# Side-chain swaps in a nanobody against EsiB

The target is secretory immunoglobulin A-binding protein EsiB from an unclassified Arsenophonus.

Target sequence, possibly a single domain: MSAAYKQETDAQNNLAVLYATGKGIKKNIFRAIMWFATAAKLNNTVAKENLTRLQTSLVVKPTDLKLSKKYD

Starting nanobody, numbered sequentially: QVQLVESGGGVVQPGRSLRLSCAASGSVFLLDTMGWYRQAPGKQRELVASIRIRSGSTNYADSVKGRFTISRDNSKNTMYLQMNSLKPEDTAVYYCYAKTIFRPSPPGDRRNDYWGQGTQVTVSS

This is the structural model for those sequences.
């Protein structure tokens, strides 16, 4: 994986963190999942781990019912 | 978004005690670590103590071991620093900080950590 490719997936991961936390931008869990998953599909291991962490936190918080509808 | 508010600073004589508080609000379920840094005039900000929220594991700077105790009240999302046997060299602005469960890429980037505004502690006669 080239350095330019890794920099892109690092940026995708870090953008997803901003969406997941709402730091500096409006919180958006759907966008956070999308960007973590995009970086994870391109073998960014930090993003794979962060996606798991986010998904685990959503299972504990059932008020995010939009994601549960997708699993039906 | 997480907000951190420190309190409990002040002016005290050497050998006395203070208790600092840091109240966390907002998306607090995302937090993994909380702790305290301090910065004396003309010096770099240095770690004082930290606590892992889920495990309760603590870490202390050598200069404060045995005198300072970090703790957390799970019910109030509030972290405390009990500072005993205070010395003039403990004089500094004390900052609360917090890290989320999410890891930056590359690791070690602290730009996404949360910081309070600081509370002054002055130890003098």
């Amino acid at each position: 994986m080239s350095a330019a490719y890794k920099q892109e997936t690092d940026a995708q991961n870090n953008l997803a963190v901003l969406y997941a936390t709402g730091k500096g931008i409006k919180k958006n869990i759907f966008r956070a999942i999308m960007w973590f998953a995009t970086a994870a599909k391109l073998n960014n291991t930090v993003a794979k781990e962060n996606l798991t962490r986010l998904q685990t936190s959503l299972v504990v918080k059932p008020t995010d019912l939009k994601l549960s509808k997708k699993y039906d | 978004q997480v907000q951190l508010v420190e309190s409990g600073g002040g002016v005290v004589q050497p050998g006395r005690s203070l208790r600092l508080s840091c109240a966390a609000s907002g998306s607090v379920f995302l937090l993994d670590t909380m702790g305290w840094y301090r910065q004396a005039p003309g010096k770099q900000r240095e770690l004082v103590a930290s606590i892992r929220i889920r495990s309760g594991s603590t870490n202390y700077a050598d200069s404060v071991k045995g005198r300072f105790t970090i703790s957390r009240d799970n019910s109030k999302n509030t972290m405390y620093l009990q500072m005993n046997s205070l010395k003039p060299e403990d004089t500094a602005v004390y900052y609360c900080y917090a890290k989320t469960i999410f890891r930056p890429s590359p690791p070690g980037d602290r730009r996404n950590d949360y910081w309070g505004q600081g509370t002054q502690v002055t130890v003098s006669s």

Every structure and binding outcome here is a computed prediction, with no experimental measurement behind it.

## S105G

The first variant carries S105G in the binder's CDR3 loop. The serine hydrogen-bonds to target D10 and rests against D10, N13 and V46. This variant ranks lower than its parent, the best design so far, and is dropped. Glycine retains only a backbone hydrogen bond to target N14, suggesting that the small serine side chain does useful work.

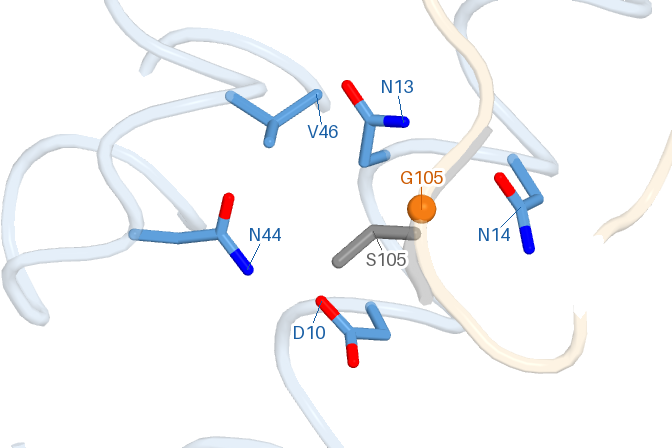
S105G, with the old side chain in gray, the new residue in orange and target D10, N13, N14, N44 and V46 in blue. Each close-up shows one of several predicted models, with close polar atoms joined by dashes; the discussion ignores those that don't recur across predictions.

## Y114K

Y114K replaces a CDR3 tyrosine that lies against target K23. The variant ranks lower, so tyrosine stays. The new lysine finds no lasting partner, probably because it trades an aromatic surface for a charge that K23 repels.

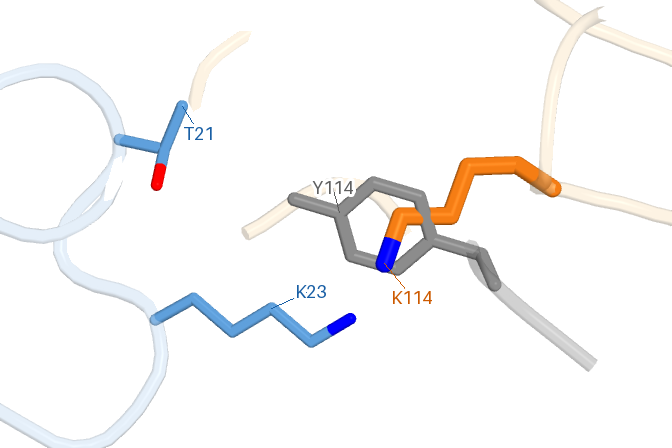
Y114K beside target T21 and K23.

## I101D

In CDR3, I101 leans on target R53. With I101D, the design ranks far lower and is discarded. Although aspartate could in principle pair with arginine, no reliable binding arrangement emerges. Nonpolar contact with the arginine may matter more than an opposite charge.

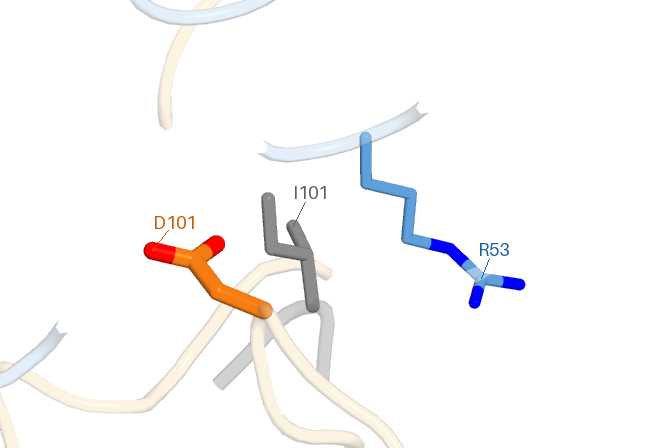
I101D beside target R53.

## F102E, D113E and Y114W

Three CDR3 swaps come together: F102E, D113E and Y114W. F102 nestles among target V17, A20, T21, F36, N50, R53 and L54, while D113 makes a backbone hydrogen bond to target K23 and Y114 lies against it.

The trio ranks far lower, and the parent stands. The model cannot place this binder with confidence. Putting a charge into the phenylalanine's largely nonpolar pocket is a plausible cause, though no swap is isolated.

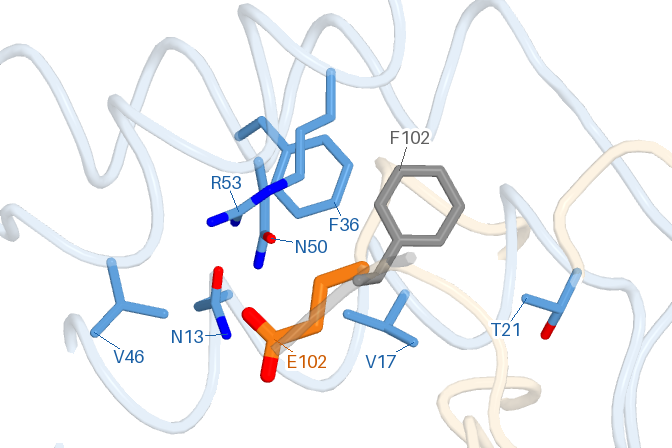
F102E, laid onto the parent's pose, among target residues including V17, T21, F36 and N50.

## L30A

L30A shortens a CDR1 leucine that touches target T21. The ranking is essentially unchanged, and the parent keeps leucine. Alanine makes no persistent contact, so this one appears dispensable here.

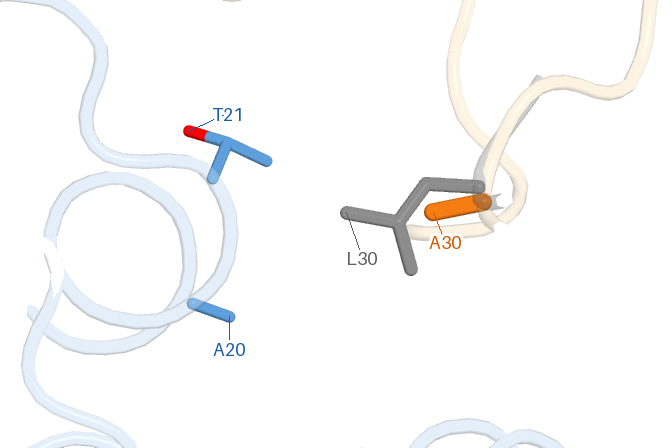
L30A near target A20 and T21.

## P104H

P104H alters a CDR3 proline that only grazes target N13, N14 and V46. The variant ranks about level with the parent and is not adopted. Histidine lies against N14 and hydrogen-bonds to it, a gain perhaps offset by the cost of stripping water from both polar groups.

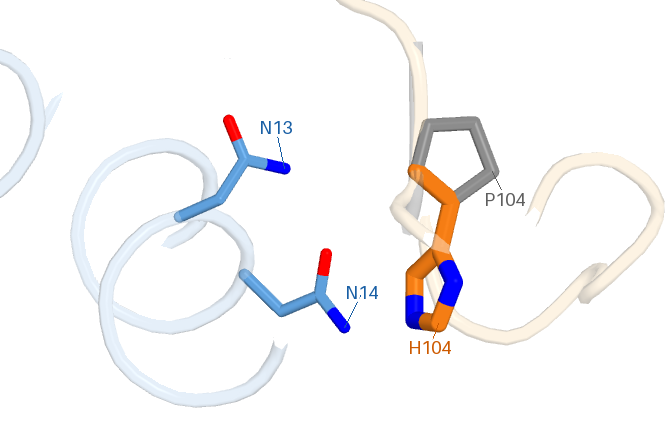
P104H with target N13 and N14.

## T100D

T100D places an acid in CDR3, where threonine just brushes target T21. This variant ranks higher and becomes the parent.

Aspartate also only brushes T21, and the changes lie elsewhere. Binder S27 and R54 gain hydrogen bonds to target K27 and S57 respectively, binder F29 meets target L58, and binder R111 loses its backbone bond to target K23. The benefit may be indirect, arising from how the loops settle.

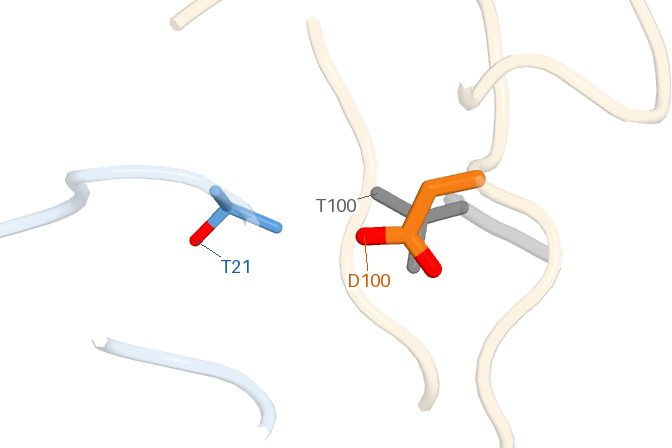
T100D next to target T21.

## R54K, D100K and R103L

This variant combines R54K in CDR2 with D100K and R103L in CDR3. In the parent, R54 bonds to target S57 and D100 skims target T21. R103 makes backbone hydrogen bonds to target N13 and N50 and lies against the like-charged R53.

It ranks far lower and is set aside. No dependable complex is predicted, so contacts cannot identify the cause. Reversing the charge at position 100 is one candidate, but either lost arginine could matter.

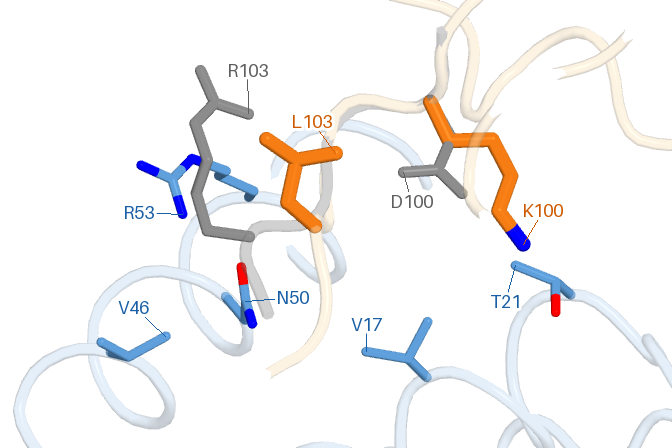
R103L and D100K, laid onto the parent's pose, with target V17, T21, V46, N50 and R53.

## R111L, D113E and Y114W

R111L, D113E and Y114W reshape the end of CDR3. Here R111 has no stable partner, D113 scarcely reaches target K23, and Y114 rests on that lysine. The combination ranks higher, and all three swaps carry forward.

L111 sits against target N14, L111 and E113 both make backbone hydrogen bonds to K23, and W114 spans target T21 and K23. Binder R54 loses its bond to target S57, and binder S105 its contacts with target N13 and N44. Broader packing plausibly outweighs these losses, although the credit cannot be divided. Since D113E and Y114W are tolerated here, suspicion grows that F102E caused the earlier trio's fall.

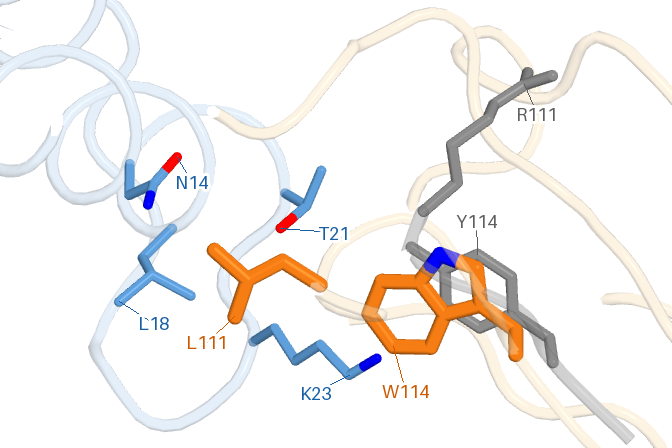
Y114W and R111L with target N14, L18, T21 and K23.

## P104G

P104G removes the proline ring that skirts target N13, N14 and V46. The variant ranks about the same, so proline remains. Glycine makes the same faint contacts, and binder S105 again touches N13. The ring's rigidity seems unnecessary.

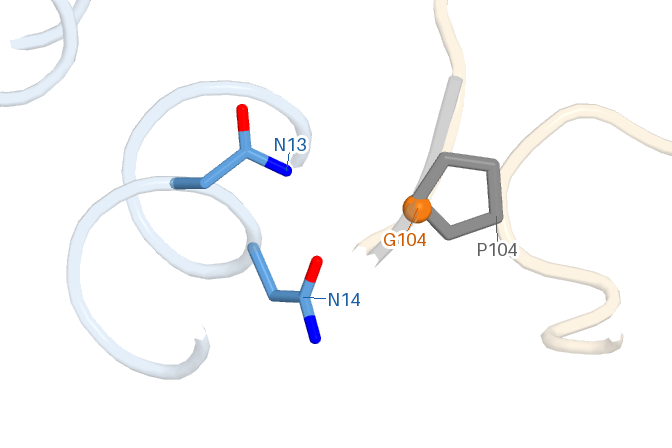
P104G near target N13 and N14.

## L111T

L111T changes the leucine that covers target N14 and bonds through the backbone to target K23. The result ranks far lower, and leucine is retained. Threonine preserves the backbone bond but loses the N14 contact, which suggests that this position needs leucine's longer nonpolar reach.

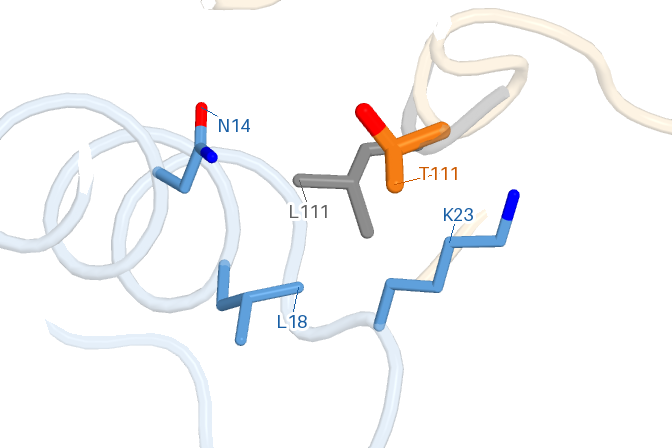
L111T with target N14, L18 and K23.

## F29S

In CDR1, F29 rests on target L58. Swapping it for serine gives a variant that ranks higher and takes over as parent. S29 has no consistent contact with the target, so the contacts do not explain the gain. A small polar residue may simply suit this loop better.

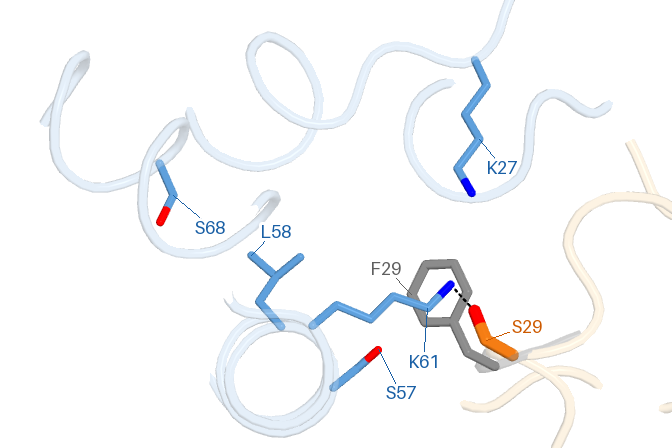
F29S with target K27, S57, L58, K61 and S68.

## P104Y

P104Y puts an aromatic ring where proline lightly meets target N13, N14 and V46. It ranks far lower and is not kept. Tyrosine presses against target N14, V17 and L18, while binder D109 loses its hydrogen bond to N14 and binder L111 its contact there. Since histidine and glycine are tolerated in earlier parents, tyrosine's greater bulk probably displaces useful neighbours.

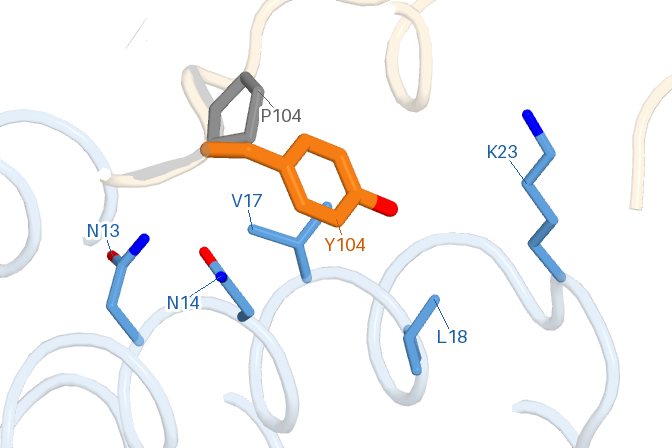
P104Y among target N13, N14, V17, L18 and K23.

## S105D

S105D adds a charge where serine hydrogen-bonds to target D10 and touches D10 and V46. The variant ranks lower, leaving serine in place. Aspartate keeps the packing and forms a salt bridge with target K6, and binder L111 reaches target L18. However, the hydrogen bond to D10 gives way to two adjacent negative charges, which likely cost more than the new contacts repay.

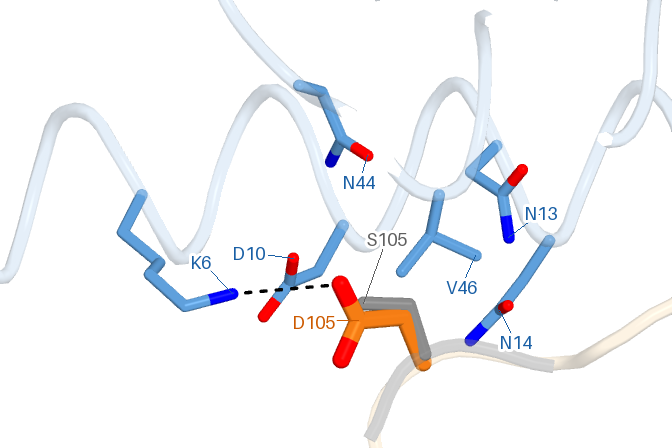
S105D with target residues including K6, D10, N14 and V46.

## L30N

L30N introduces an amide where the CDR1 leucine meets target T21. Ranking far lower, this variant is dropped. Asparagine hydrogen-bonds to target S57, but binder S27 and L111 lose their bonds to target K27 and K23, and binder F102 exchanges contact with target T21 for R53. Alanine is tolerated in the starting design, so the likelier problem is a new polar interaction shifting the interface, rather than the loss of leucine.

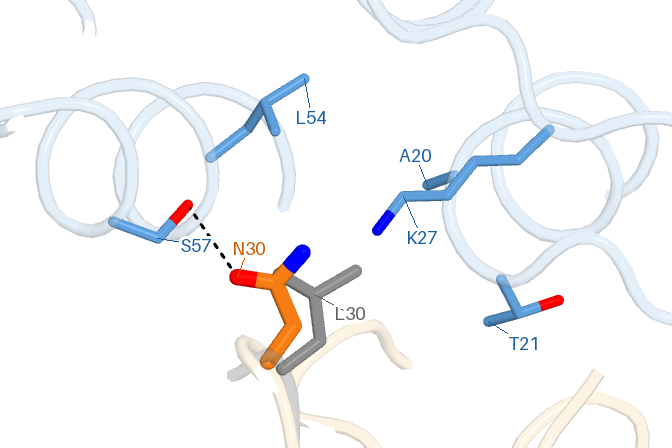
L30N with target A20, T21, K27, L54 and S57.

## F102Y

F102Y adds a hydroxyl to the ring surrounded by target V17, A20, T21, F36, N50 and L54. The swap ranks far lower, and phenylalanine stays. Tyrosine keeps these neighbours and adds target R53, yet binder L30 and W114 leave T21, and binder D109 loses its bond to target N14. Accommodating a hydroxyl in this pocket may push the surrounding contacts out of register.

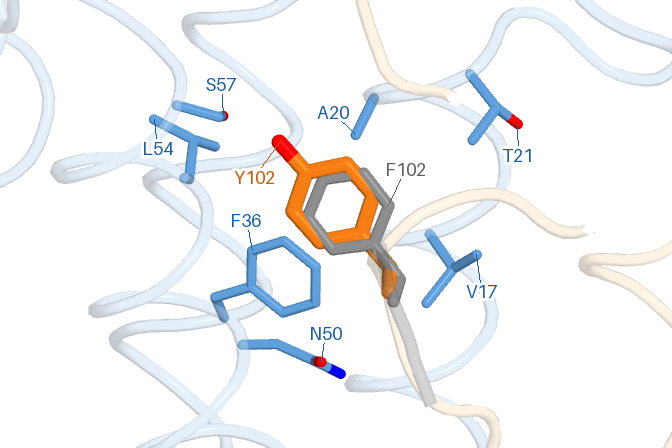
F102Y among target V17, A20, T21, F36, N50, L54 and S57.

## F29S, T100D, R111L, D113E and Y114W together

The best design carries these five swaps. It ranks far higher than the starting nanobody, and its interface is predicted with confidence.

Final sequence: QVQLVESGGGVVQPGRSLRLSCAASGSVSLLDTMGWYRQAPGKQRELVASIRIRSGSTNYADSVKGRFTISRDNSKNTMYLQMNSLKPEDTAVYYCYAKDIFRPSPPGDRLNEWWGQGTQVTVSS

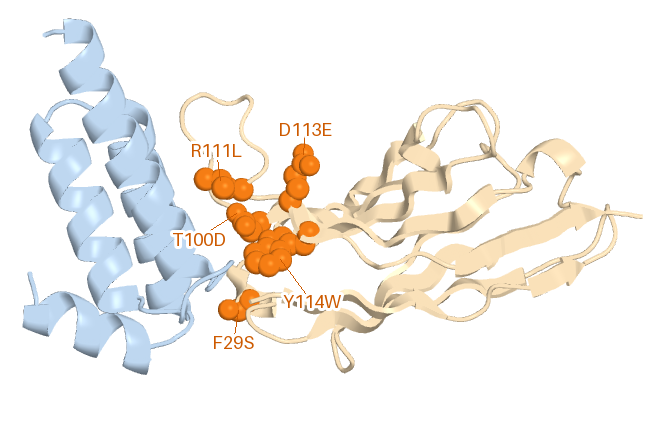
The final complex, with the target pale blue, the binder pale orange and the side chains that differ from the start as orange spheres.

## What the predictions favor

The predictions favor an interface carried mainly by CDR3. Phenylalanine at binder position 102 fills the pocket around target V17, F36 and L54, and nonpolar I101 lies against target R53. A small, neutral hydrogen-bond donor at 105 suits target D10. Leucine at 111 covers target N14, while an aromatic residue at 114 and backbone bonds from 111 and 113 hold target K23. Aspartate at 100 and serine at 29 are also favored, despite little or no direct contact.

The binder swaps to avoid are acids at 101, 105 and probably 102, tyrosine at 102 or 104, glycine at 105, threonine at 111, lysine at 114 and asparagine at 30. Against this target, an added contact tends not to improve predicted binding when it disturbs those already made around target D10, N14 and T21.